Designing a minibinder against a Caballeronia response regulator receiver protein

The target is a response regulator receiver protein from Caballeronia.

Target sequence: MGNEHRNARAAVWTSRRVTRGTSKIRVLVVDDNVSAAQALATYLSLEGMECEAAFGGHAAVSVATEFRPHVILMDISMPDCDGYQAALALRGDARTKEVAIVAFTAFDEAELRQHVVDHEFDAYCQKGQAPSRLATLVTLFAH

Starting binder: MPRRRRANREEAYRLYRRFRRRSSNERALRVIERLIEKIERDPDDEELIQFAISLLRELLRRQ

All structures and binding effects described here are computed predictions, not measurements.

1. Problem: What happens when the starting binder takes K38R in helix 2 and F51T in helix 3? Solution: Predicted binding is greatly reduced. Lys38 touched target Ser35 and hydrogen-bonded to Gln38, while Phe51 lay against target Ala39, Leu40 and Pro131. The candidate cannot be placed reliably. Threonine may be too small and polar for that hydrophobic patch, though either swap could be responsible.

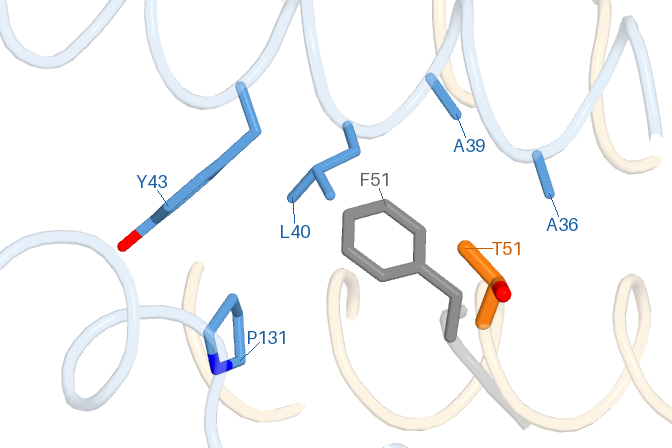
F51T near target Ala39, Leu40 and Pro131, with the old side chain gray, the new one orange and target residues blue. Dashes in these pictures mark polar contacts in a single prediction; the description keeps to bonds found in a majority of the models.

2. Problem: How do L48A and L55H, both in helix 3, fare? Solution: The modelled interface deteriorates sharply. Leu48 rested on target Ser35, and Leu55 on target Tyr43 and Pro131. No dependable pose remains, perhaps because shortening one leucine and making the other polar removes too much packing.

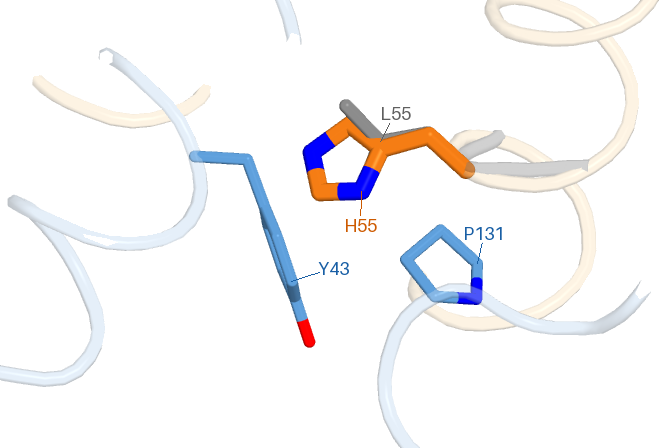
L55H laid onto the earlier design's pose, beside target Tyr43 and Pro131.

3. Problem: What about the loop swap D45Q with R62I in helix 3? Solution: The pair is predicted to be very harmful. Asp45 hydrogen-bonded to target Asn33, and Arg62 formed a salt bridge with target Glu47. Glutamine may reach too far and isoleucine has no charge, but the candidate's placement is uncertain and the effects cannot be separated.

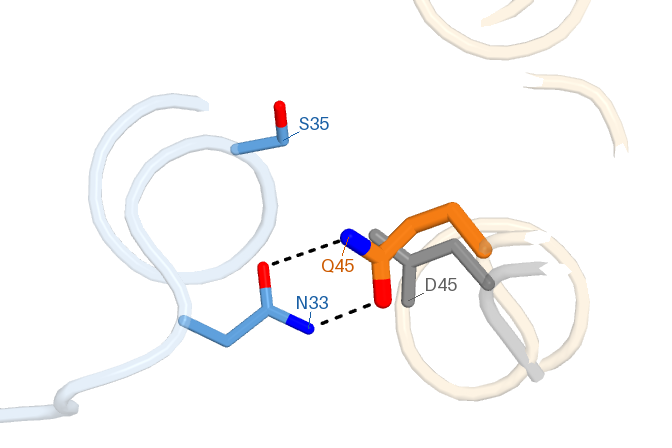
D45Q beside target Asn33 and Ser35.

4. Problem: Does L35I in helix 2 make a difference? Solution: Predicted binding is improved, and this candidate becomes the running best. Both side chains touch target Ala39, so the contacts do not explain the gain; isoleucine's branching may simply fit better.

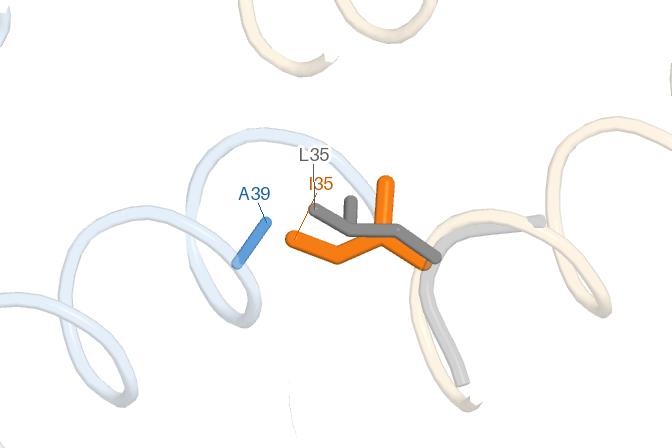
L35I beside target Ala39.

5. Problem: What does F51L do in helix 3? Solution: It greatly reduces predicted binding. Leucine keeps target Leu40 and picks up Ala36 but gives up Ala39 and Pro131. The binder shifts, and its Glu47 stops packing against target Lys127. Hydrophobicity alone seems insufficient without the ring's breadth.

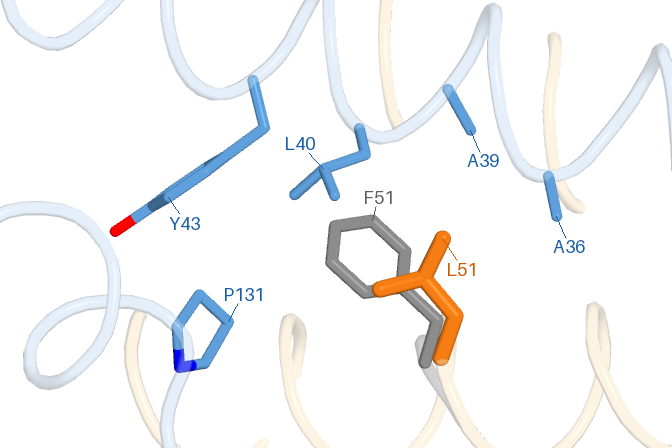
F51L among target Ala36, Ala39, Leu40, Tyr43 and Pro131.

6. Problem: How does the binder respond to E58G in helix 3? Solution: The modelled interface deteriorates severely. Glu58 hydrogen-bonded to target Ser132, and without it no reliable pose emerges. Glycine removes that side chain and may also loosen the helix.

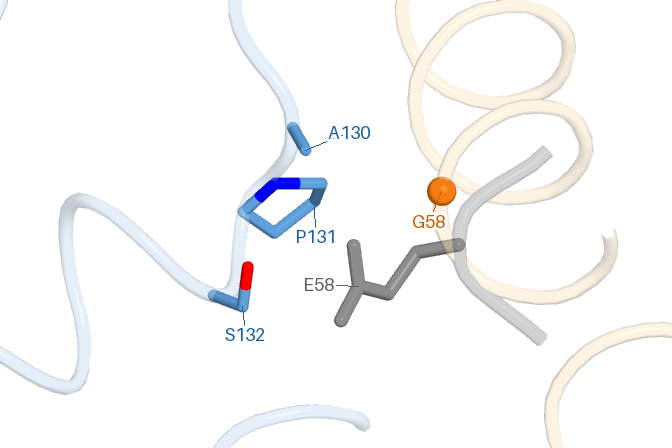
E58G near target Ala130, Pro131 and Ser132.

7. Problem: What if I35L in helix 2 accompanies L48F in helix 3? Solution: Predicted binding is greatly reduced. Position 35 still touches target Ala39, while Phe48 spreads beyond target Ser35 to Asn33 and Ala36. The binder shifts, losing hydrogen bonds to target Gln38 and Asn33. The ring may crowd this spot, although the candidate also undoes a helpful swap.

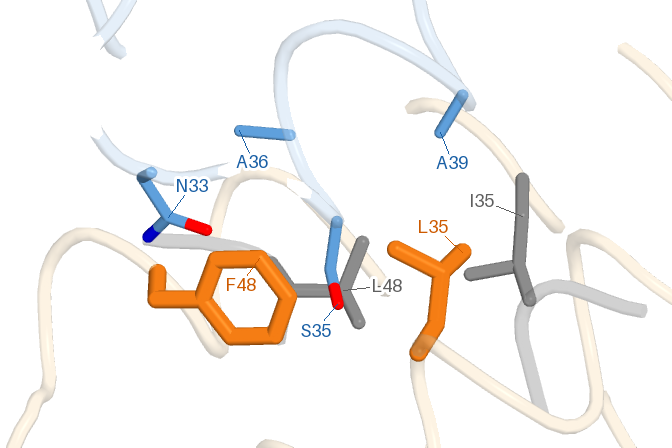
L48F and I35L with target Asn33, Ser35, Ala36 and Ala39.

8. Problem: What comes of R34K in helix 2 with D45N in the loop? Solution: The modelled interface improves, and both swaps join the running best. Arg34 only grazed target Thr42, and Lys34 has no consistent partner here. Asn45 keeps the hydrogen bond to target Asn33 without aspartate's charge, and binder Glu58 gains one to the backbone of target Ser132. Neither swap can be credited alone.

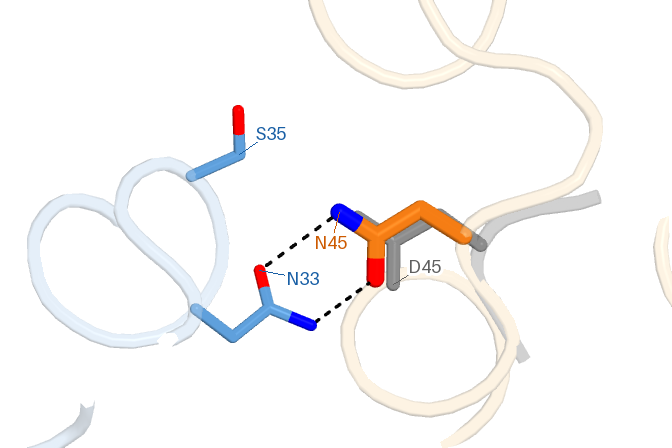
D45N beside target Asn33 and Ser35.

9. Problem: How does K38L in helix 2 fare? Solution: It is predicted to be helpful and is carried forward. Lysine touched target Ser35 and hydrogen-bonded to Gln38; leucine lies against target Gln38 and Ala39, suggesting that nonpolar packing suits this stretch of helix. Binder Asp42 gains a hydrogen bond to target Ser35, although Arg62 loses its salt bridge to target Glu47.

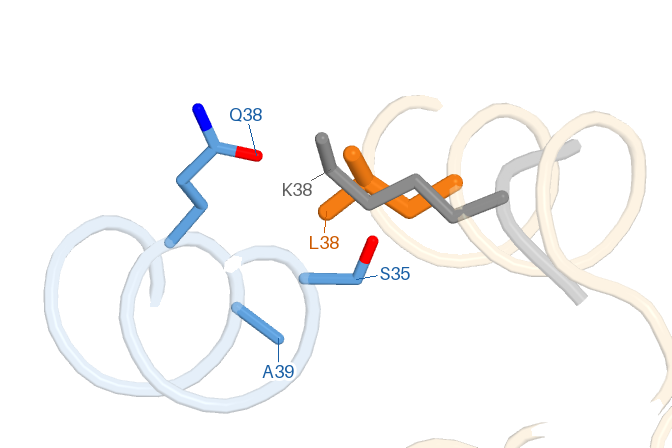
K38L beside target Ser35, Gln38 and Ala39.

10. Problem: What follows from D42E in the loop and F51E in helix 3? Solution: The modelled interface deteriorates badly. Glu42 preserves the bond to target Ser35, but Glu51 touches only target Ala36 and Leu40, abandoning Ala39, Tyr43 and Pro131. Binder Leu38 also slips off target Gln38 and Ala39. A charge replacing the ring on a hydrophobic patch is the likelier cause.

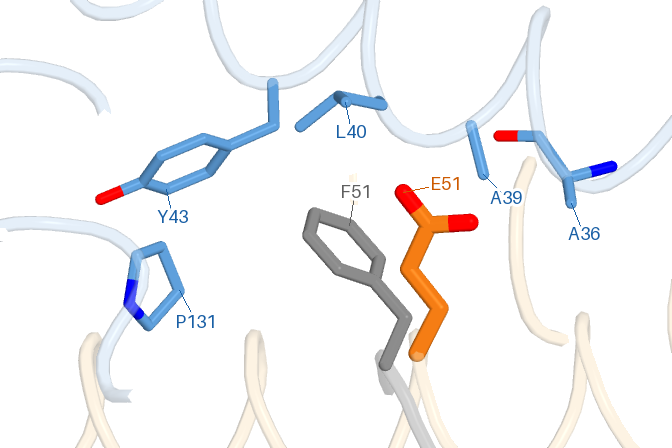
F51E among target Ala36, Ala39, Leu40, Tyr43 and Pro131.

11. Problem: What does E47Q in the binder's helix 3 change? Solution: Predicted binding is essentially unchanged, so the running best keeps Glu47. That glutamate forms a salt bridge with target Lys127 but sits near the target's negative Asp31. Glutamine hydrogen-bonds to both and retains the bond to target Asn33. Lost attraction and relieved repulsion may cancel.

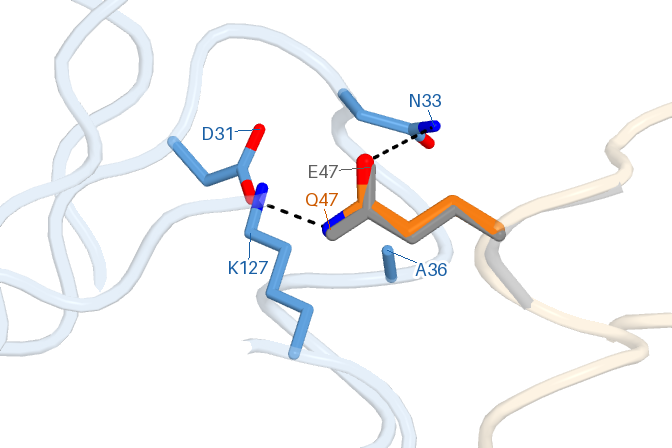
E47Q with target Asp31, Asn33, Ala36 and Lys127.

12. Problem: How do L48F and S54I behave together in helix 3? Solution: They are predicted to be harmful. Phe48 adds target Ala36 and Ala39 to its Ser35 contact, and Ile54 presses on target Gly128 and Pro131, which serine only brushed. However, binder Ile35 leaves target Ala39, and binder Glu47 loses its bond to target Asn33. Bulk at 48 may again displace useful contacts, though it is not tested alone.

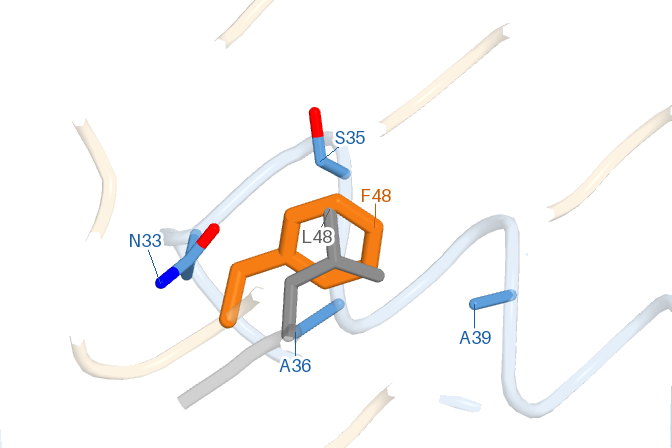
L48F near target Asn33, Ser35, Ala36 and Ala39.

13. Problem: What is the effect of E58I in helix 3? Solution: Predicted binding is sharply reduced. Isoleucine touches target Ala130 and Pro131 but cannot make glutamate's hydrogen bonds to the side chain and backbone of target Ser132. Those bonds appear to outweigh both the new packing and the restored salt bridge from binder Arg62.

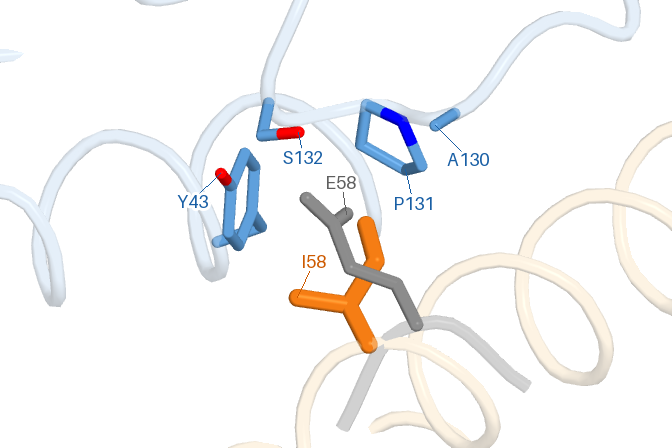
E58I near target Tyr43, Ala130, Pro131 and Ser132.

14. Problem: What about V31A in helix 2 with S54L in helix 3? Solution: The modelled interface improves, making this the running best. Ala31 keeps valine's contact with target Leu46 but releases Thr42, which binder Ile35 now reaches. Leu54 covers target Gly128, Gln129 and Pro131, which serine scarcely met. Binder Ala28 also meets target Leu46, and Arg27 bonds to the backbone of target Ser45. Alanine may let helix 2 settle closer while leucine fills a gap, but their shares are unknown.

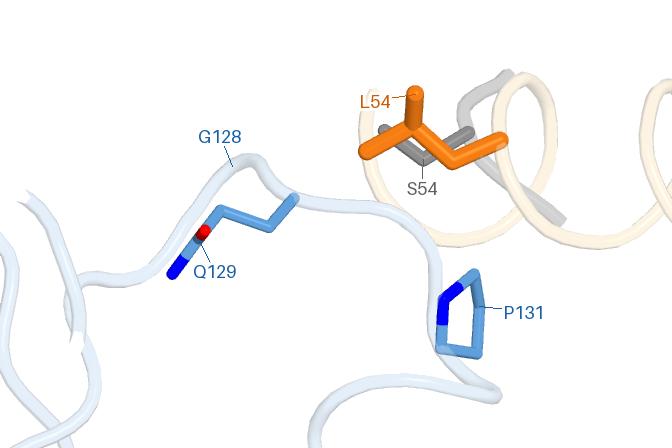
S54L beside target Gly128, Gln129 and Pro131.

15. Problem: How does a candidate with Y16F in helix 1 and N25Y in a loop fare? Solution: The pair is predicted to be very harmful. Position 16 makes no lasting target contact before or after. Tyr25 reaches target Leu46, unlike asparagine, while binder Arg27 loses its bond to the backbone of target Ser45. These small changes do not clearly explain so large a drop.

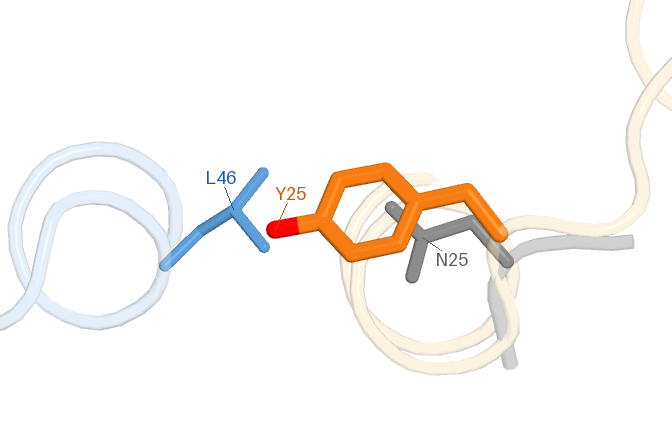
N25Y beside target Leu46.

16. Problem: What happens with E58K in helix 3? Solution: Predicted binding is reduced. Lysine still touches target Ser132 but loses the hydrogen bonds to it. Like glycine and isoleucine, it offers no side-chain acceptor, which is probably what this site needs.

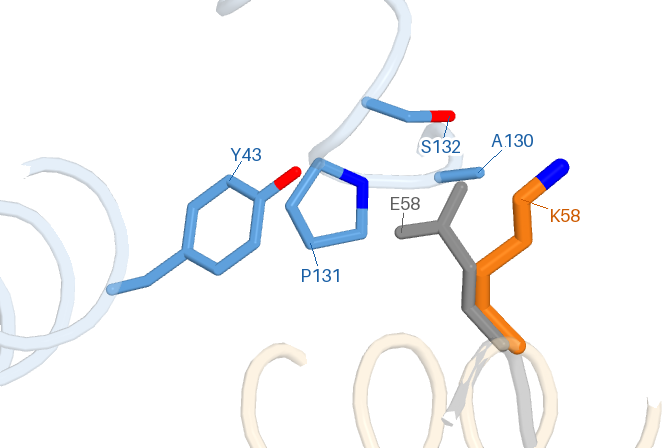
E58K near target Tyr43, Ala130, Pro131 and Ser132.

17. Problem: Does P2S, at the start of helix 1, matter? Solution: It is predicted to be harmless but brings no clear gain, and is not kept. Neither residue makes steady contact with the target, which probably explains the indifference.

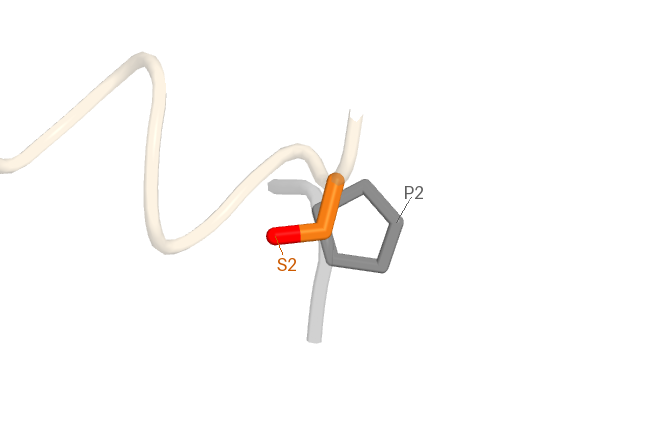
P2S, with no target residue close enough to be drawn.

The best design overall is candidate 14, which carries V31A, R34K, L35I, K38L, D45N and S54L. Its interface is confidently modelled, and predicted binding is greatly improved over the start.

Final binder: MPRRRRANREEAYRLYRRFRRRSSNERALRAIEKIIELIERDPDNEELIQFAILLLRELLRRQ

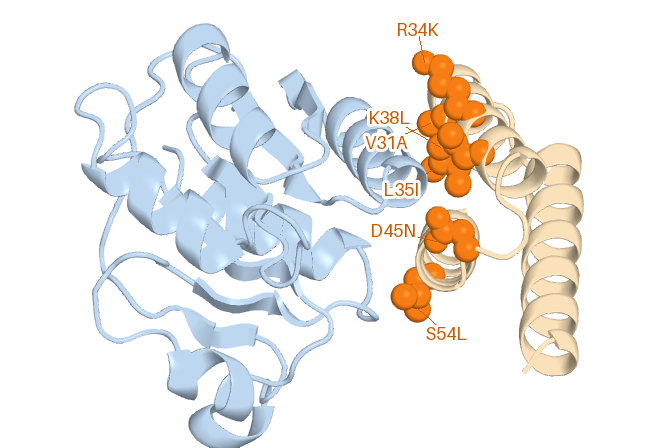
The final complex, with the target pale blue, the binder pale orange and side chains that differ from the start as orange spheres.

Against this target, the predictions favor a hydrophobic centre, with binder Phe51 spanning target Ala39, Leu40, Tyr43 and Pro131, flanked by leucines at 48, 54 and 55. On helix 2 they favor Ile35 and Leu38 against target Ala39 and, at least alongside Leu54, a small residue at 31 facing target Leu46.

Around that centre, they favor polar partners: Glu58 to hydrogen-bond with target Ser132, a short polar residue at 45 for target Asn33, and glutamate or glutamine at binder position 47 near target Lys127. They argue most clearly against replacing the ring at 51 or the acceptor at 58. On the weaker evidence of paired swaps, they also discourage phenylalanine or alanine at 48, histidine at 55 and tyrosine at 25, and they suggest that extra contacts are of little use when established ones are displaced.